# Reading a nanobody interface, one step at a time

The target is phosphoribosyl-AMP cyclohydrolase from Gammaproteobacteria.

Target sequence: MHKNLVSKFTIYFIINYIQWNLYGIIPVITQQYDNSEVLMMAWMNREALLETLGNGRVCYWSRSREKLWRKGELSGQIQLLKYAYLDCDGDSILLKVEQYGPSCHSGRHNCFYMHIYIDGANIVNKPLIENKLLYKNY

Starting nanobody, numbered sequentially along the chain: QVQLQESGGGLVQAGGSLRLSCAASGTIVSSNDMGWYRQAPGKERELVAGIFTNGLISYADSVKSRFTISRDNAKNTVYLQMNSLKPEDTAVYYCAAYDAEDPDLEYWGQGTQVTVSS

Folding the sequences together gives this model.
Amino acid sequence: MHKNLVSKFTIYFIINYIQWNLYGIIPVITQQYDNSEVLMMAWMNREALLETLGNGRVCYWSRSREKLWRKGELSGQIQLLKYAYLDCDGDSILLKVEQYGPSCHSGRHNCFYMHIYIDGANIVNKPLIENKLLYKNY
Amino acid sequence: QVQLQESGGGLVQAGGSLRLSCAASGTIVSSNDMGWYRQAPGKERELVAGIFTNGLISYADSVKSRFTISRDNAKNTVYLQMNSLKPEDTAVYYCAAYDAEDPDLEYWGQGTQVTVSS
Repeated sequence: MHKNLVSKFTIYFIINYIQWNLYGIIPVITQQYDNSEVLMMAWMNREALLETLGNGRVCYWSRSREKLWRKGELSGQIQLLKYAYLDCDGDSILLKVEQYGPSCHSGRHNCFYMHIYIDGANIVNKPLIENKLLYKNY
Repeated sequence: QVQLQESGGGLVQAGGSLRLSCAASGTIVSSNDMGWYRQAPGKERELVAGIFTNGLISYADSVKSRFTISRDNAKNTVYLQMNSLKPEDTAVYYCAAYDAEDPDLEYWGQGTQVTVSS
């Protein structure tokens, strides 16, 4: 374990600072650290955040399984923490990670594929933004 | 040599108040991240209040709104005002300082006992 990523004091300070929701969790958006690609959104509880900041390997809280989800623990496709940010209200986290390979169960590098428009929702027929920003790794 | 001396602990009835002091020597309190920890018998040490060098403050949920951390740079001292004390606040309270430039350098006081009677 790399001891210099985030100090224990800072980890516990941030855990105390966060505005945890009624379920004791915080939403987390995860981006690839060397571009702007949003990879996924998930949740953390206090234990997941302590582990993520302490180990530098991202750990989420699975709401449906009510347990820690150590991303890539079995597959080796882990997310290595590069930067962590707390939003101005202290109620959401942005992670920038080094990830190689898919972040999504479908084998996609990110999990976002359906465009939703003012007047409907379609799978990639008339995008409102450039497809390469949404599908650059597909 | 950096030294931290806690004072102000003691026995108090539930609902009462205490003010803990952490006087520092060998360093300037405003140049360190400062924290108050507590450890009850048989429990792990927990951070109850912290203050960064930039003035940002956080509190453990169990003490939020009842405890206030502050620092007095003129006296080189960090305080923990503890109000509305409960028996579950009974613990040894420790002051800790963390060097802003070398986060591996940490300093601890000797601890002061706080006992809250029901």

Every structure and every change in binding described here comes from computation, with nothing measured at the bench.

## CDR2: positions 58 and 59

The first step substitutes S to F at position 58 of the binder, which likely makes it a much looser binder than its parent, the best design so far. In the parent, S58 forms a hydrogen bond to the backbone of target F13 and nestles against target F13, N16 and Y17. With phenylalanine there, the model cannot place the nanobody on the target with any confidence. Serine is small enough to approach a helix backbone and has a hydroxyl to bond with it. A phenyl ring offers no such bond and needs far more room, so either difference could be responsible. S58 stays.

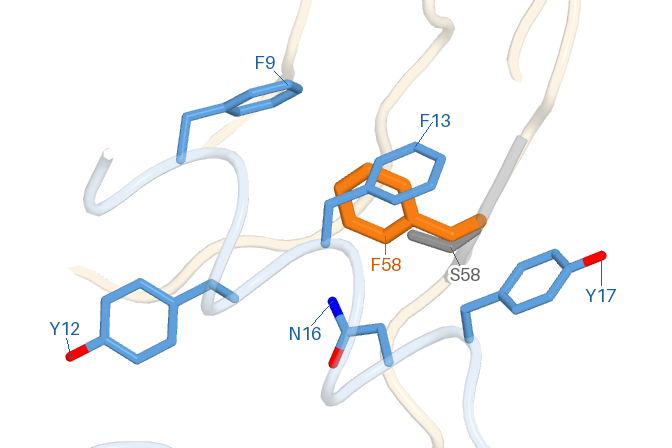
S to F at position 58, overlaid on the parent's pose near target F9, Y12, F13, N16 and Y17, with the old side chain in gray, the new one in orange and target residues in blue. Each close-up shows one of several predicted models, with close polar atoms joined by dashes; a bond that most other predictions lack is treated as absent in the text.

Next door, Y to K at position 59 is predicted to be highly detrimental to binding. Binder Y59 only grazes target N16, yet the lysine variant has no dependable bound arrangement. So light a contact does not explain so large a loss. The tyrosine may support the stretch of nanobody that presents S58, or a positive charge may be unwelcome here, but both ideas are conjecture. The parent keeps its tyrosine.

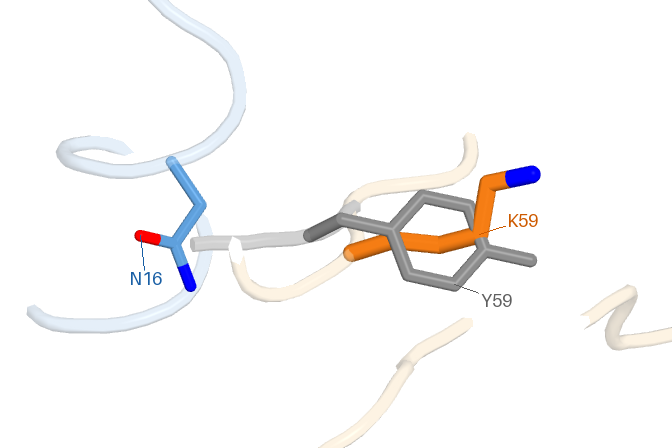
Y to K at position 59, shown with target N16.

## CDR1: position 33

With D to N at position 33, the modelled interaction with the target is strengthened. The binder residue lies against target F9 both before and after, so the contacts alone do not show why. Aspartate and asparagine are almost the same shape, but asparagine is neutral. Holding a carboxylate beside a hydrophobic ring tends to be costly because it shields the charge from water, and the amide plausibly fills the same space at a lower price. The N33 design becomes the parent.

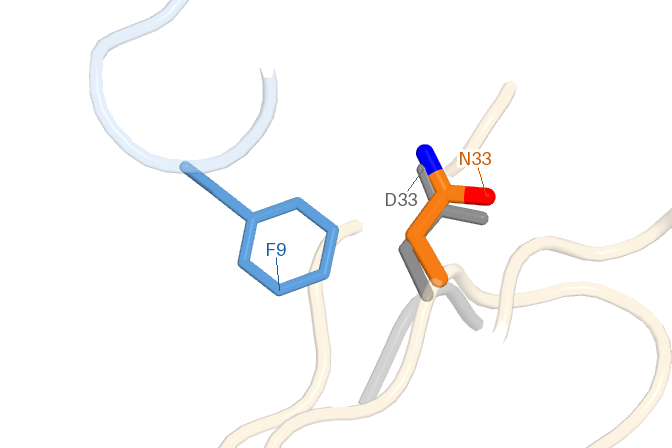
D to N at position 33, beside target F9.

## CDR2: positions 57, 51, 56 and 58

Substituting I to T at position 57 leaves predicted binding about as it is. Binder I57 brushes target F13 and Y17, and threonine does the same. Both side chains branch at the beta carbon, so the swap keeps some of the local shape while adding polarity. Since neither engages the target closely, that polarity probably has little to act on. The substitution is not carried forward.

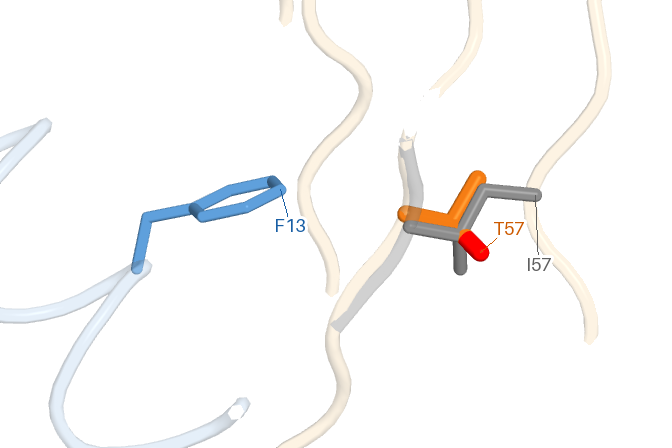
I to T at position 57, with target F13.

For I to L at position 51, the expected affinity is essentially unaltered. Binder I51 makes only glancing contact with target F13, while leucine skims both F13 and F9. The two residues are hydrophobic isomers, and moving the branch point seems to shift the fringe of the interface without adding any real grip. The parent retains I51.

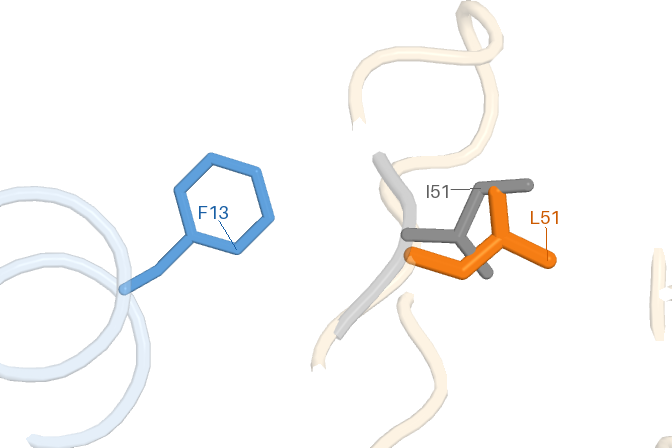
I to L at position 51, with target F13.

The next step pairs L to M at position 56 with S to L at position 58, and together they likely make a far looser binder. In the parent, L56 rests on target F13 and Y17, and S58 holds its hydrogen bond to the F13 backbone. The double variant yields no trustworthy complex. Methionine is usually a mild replacement for leucine, whereas leucine at 58 again trades a small hydroxyl-bearing residue for a larger hydrophobic one. Suspicion therefore falls on position 58, although this step cannot separate the two. Both substitutions are dropped.

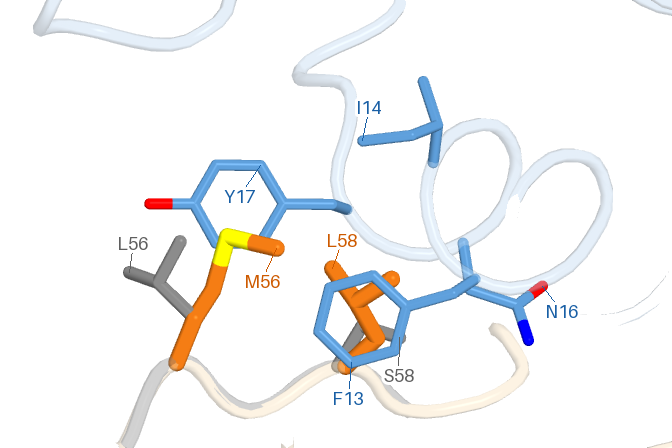
L to M at position 56 and S to L at position 58, laid onto the parent's pose with target F13, I14, N16 and Y17.

## CDR3: positions 98 and 101

Applied to this binder, Y to H at position 98 together with E to Y at position 101 is predicted to be beneficial for binding. Binder H98 sits against target F9, as Y98 does in the parent. Position 101 has no consistent contact with the target as either glutamate or tyrosine. A new contact appears nearby, however, where the binder's unchanged P103 meets target S7.

Histidine keeps a flat ring next to F9 in a smaller package, and replacing glutamate removes a negative charge from the loop. Either might let CDR3 settle differently and bring P103 into reach, so the credit belongs to the pair. Both substitutions join N33 in the new parent.

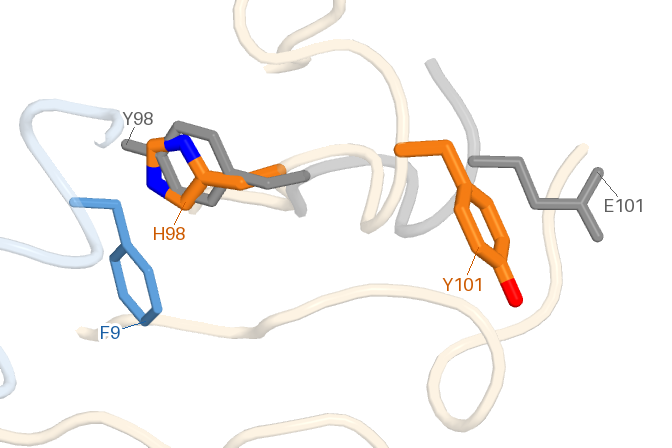
Y to H at position 98 and E to Y at position 101, with target F9.

## CDR2: positions 52, 56, 58 and 51

In the variant with F to L at position 52, the computed interaction is stronger. In the current parent, binder F52 contacts target F9, T10 and F13. Leucine lets go of T10 but stays against both phenylalanines. Touching more of the target is evidently not always an advantage. A reasonable inference is that this spot wants a hydrophobic side chain, and that compact, branched leucine fits against the target's rings more comfortably than another rigid ring does. L52 is carried forward.

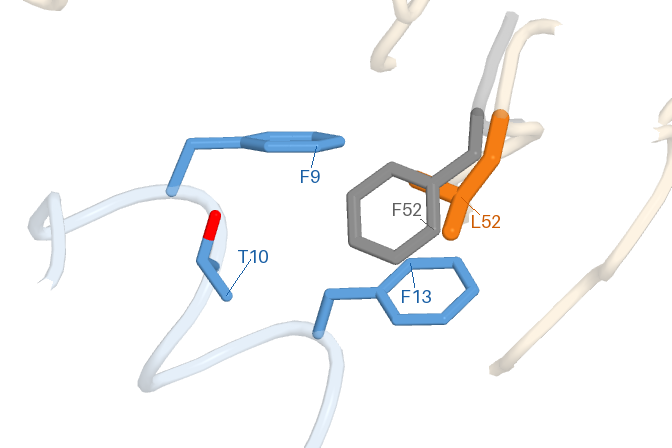
F to L at position 52, among target F9, T10 and F13.

Combining L to Y at position 56 with S to V at position 58 sharply weakens predicted binding. In this parent, L56 leans on target Y17, while S58 still bonds to the F13 backbone and touches F13, N16 and Y17. With both replaced, the model finds no convincing way to dock the nanobody. Valine is only modestly larger than serine, but it is branched and has no hydroxyl. The bulkier tyrosine at 56 may also contribute. Still, the result agrees with the earlier steps at position 58, where each variant lacking the serine fares badly. The parent is unchanged.

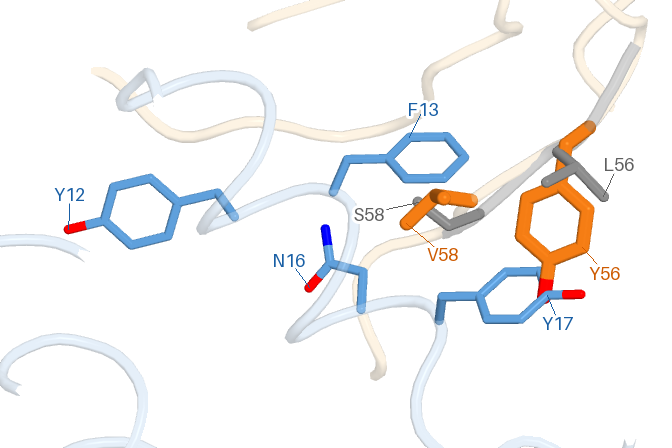
L to Y at position 56 and S to V at position 58, superimposed on the parent's pose with target Y12, F13, N16 and Y17.

For L to N at position 52, the expected affinity is severely compromised. Binder L52 reaches both target F9 and F13, but asparagine keeps only F13. The contact between binder L56 and target Y17 disappears too, suggesting that the disturbance spreads along the loop. Asparagine is close to leucine in size, so polarity is the likely problem: an amide is a poor replacement for hydrocarbon against these aromatic rings. Leucine remains.

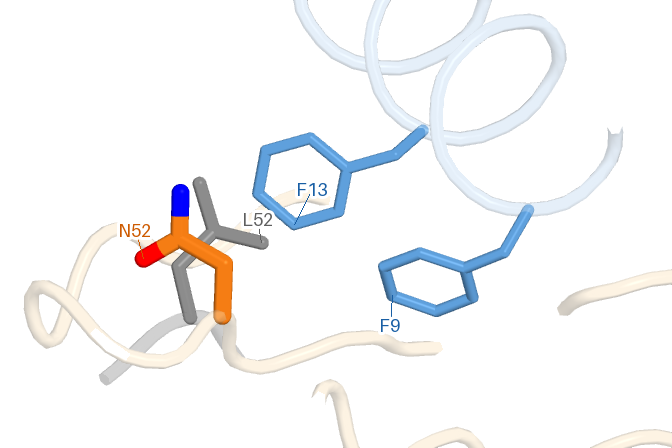
L to N at position 52, with target F9 and F13.

At the same site, L to K at position 52 likely makes the nanobody a much looser binder than the parent. Where leucine lies against target F9 and F13, the lysine variant gives no reliable placement from which to read contacts. Lysine has a hydrocarbon stem, but it ends in a charge that would be costly to bury among phenylalanines. Taken together, the variants at 52 suggest that hydrophobic character comes first and that shape then refines the fit. The parent keeps L52.

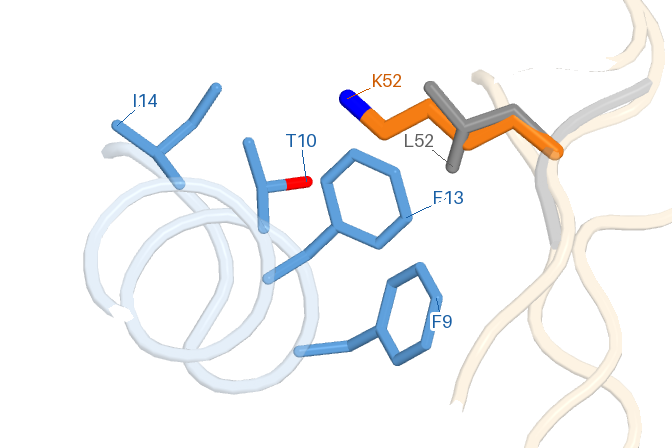
L to K at position 52, laid onto the parent's pose with target F9, T10, F13 and I14.

I to L at position 51 comes up again, now with L52 as its neighbour, and is predicted to be roughly neutral for binding. Isoleucine and leucine each just graze target F13. The same outcome in two different parents suggests that the target hardly distinguishes between these isomers at the edge of the interface. I51 stays in place.

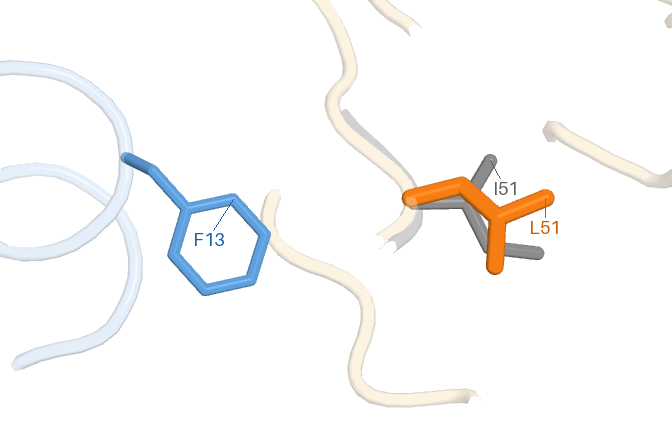
I to L at position 51 in the L52 parent, with target F13.

## CDR3 and CDR1: positions 101, 98, 103 and 33

With Y to F at position 101, the modelled interaction is preserved. Neither ring makes a lasting contact with the target, so removing the hydroxyl takes away no evident interface bond. This suggests that the hydroxyl is dispensable, though it does not tell us whether the ring itself matters. The parent keeps Y101.

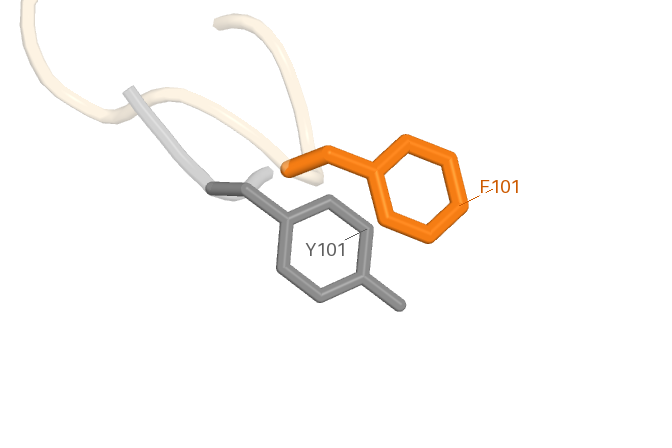
Y to F at position 101, with no target residue close enough to be drawn.

Substituting H to K at position 98 along with P to Y at position 103 greatly weakens predicted binding. In the parent, H98 touches target F9 and P103 touches target S7, but the variant cannot be positioned on the target with confidence. Lysine puts a flexible, charged chain where a ring meets F9. Tyrosine adds bulk at 103 and removes the backbone restraint of proline, which may help shape CDR3. Either could be damaging, and their effects cannot be told apart here. Neither is kept.

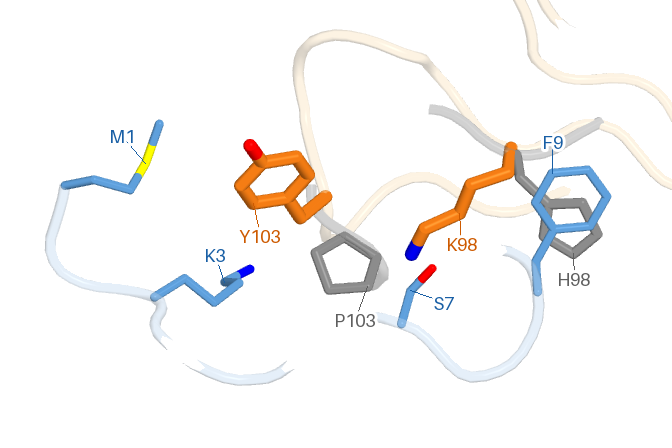
H to K at position 98 and P to Y at position 103, overlaid on the parent's pose with target M1, K3, S7 and F9.

For H to W at position 98, the expected affinity is reduced. Tryptophan still lies against target F9, as histidine does, so no lost contact accounts for the decline. Its double ring may simply be too large to sit well in this space. That reading fits the earlier gain when tyrosine gives way to the smaller histidine, although position 101 also changes in that step. H98 is retained.

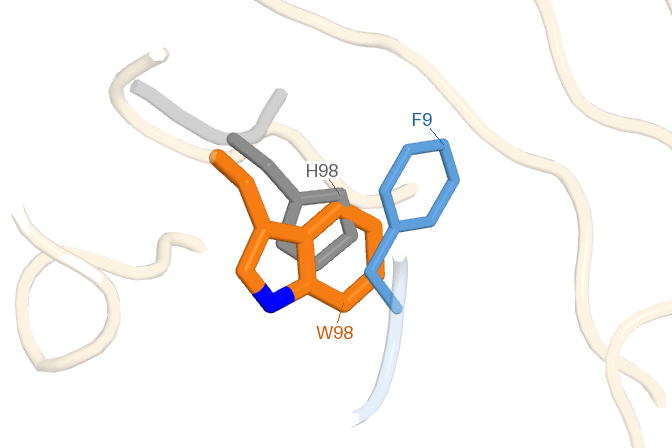
H to W at position 98, beside target F9.

N to I at position 33 together with Y to Q at position 101 likely makes a looser binder. Isoleucine remains in contact with target F9, and glutamine, like the tyrosine it replaces, has no persistent target contact. The contacts thus offer no explanation. The branched isoleucine may fit less well than asparagine, or the ring at 101 may help organize CDR3. With both changed at once, neither can be blamed alone, and the parent stands.

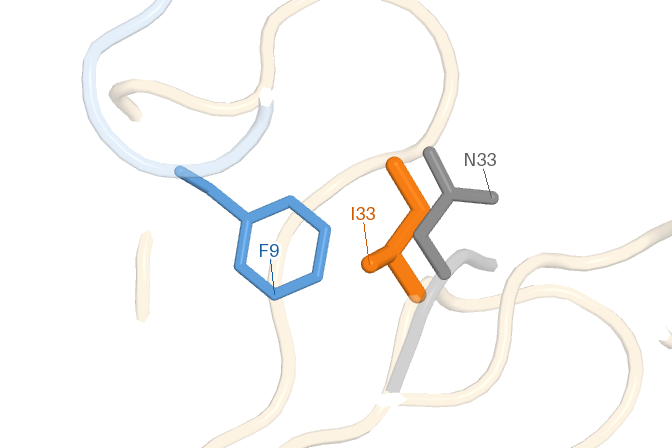
The N to I substitution at position 33, with target F9.

## The resulting complex

The best design overall carries D to N at position 33, F to L at position 52, Y to H at position 98 and E to Y at position 101. It is predicted to bind far better than the starting nanobody, although confidence in the modelled interface is only moderate.

Its sequence: QVQLQESGGGLVQAGGSLRLSCAASGTIVSSNNMGWYRQAPGKERELVAGILTNGLISYADSVKSRFTISRDNAKNTVYLQMNSLKPEDTAVYYCAAHDAYDPDLEYWGQGTQVTVSS

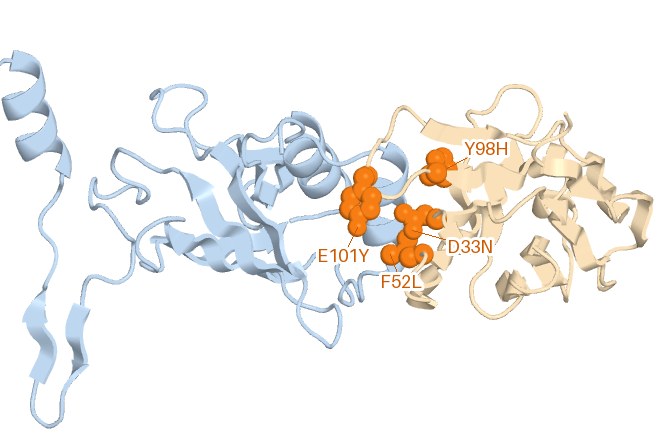
The whole final complex, with the target in pale blue, the binder in pale orange and the side chains that differ from the start as orange spheres.

## What this target wants from a binder

The modelled site centres on a helical face rich in aromatic residues: target F9, Y12, F13 and Y17, along with N16. Around F9, the predictions favor compact, uncharged side chains. On the binder, that means asparagine over aspartate at 33, histidine over tryptophan at 98, and hydrophobic leucine at 52, where it also reaches target F13.

Further along the helix, they favor the small serine at binder position 58, with its hydrogen bond to the target's F13 backbone. Binder L56 meets target Y17 and binder P103 meets target S7, though neither is varied alone. The framework contributes as well: binder L47 lies against target F9, Y12 and F13, binder L47 and K64 make backbone-mediated hydrogen bonds with target N16, and binder D61 forms a salt bridge with target R46. These framework residues are never substituted, so their importance is inferred from the structure only.

The predictions tolerate leucine at binder position 51, threonine at 57 and phenylalanine at 101. They argue against replacing S58 with a larger hydrophobic residue, putting polarity or charge at 52, enlarging the ring at 98, and swapping Y59 for lysine, however slight its contact with the target appears.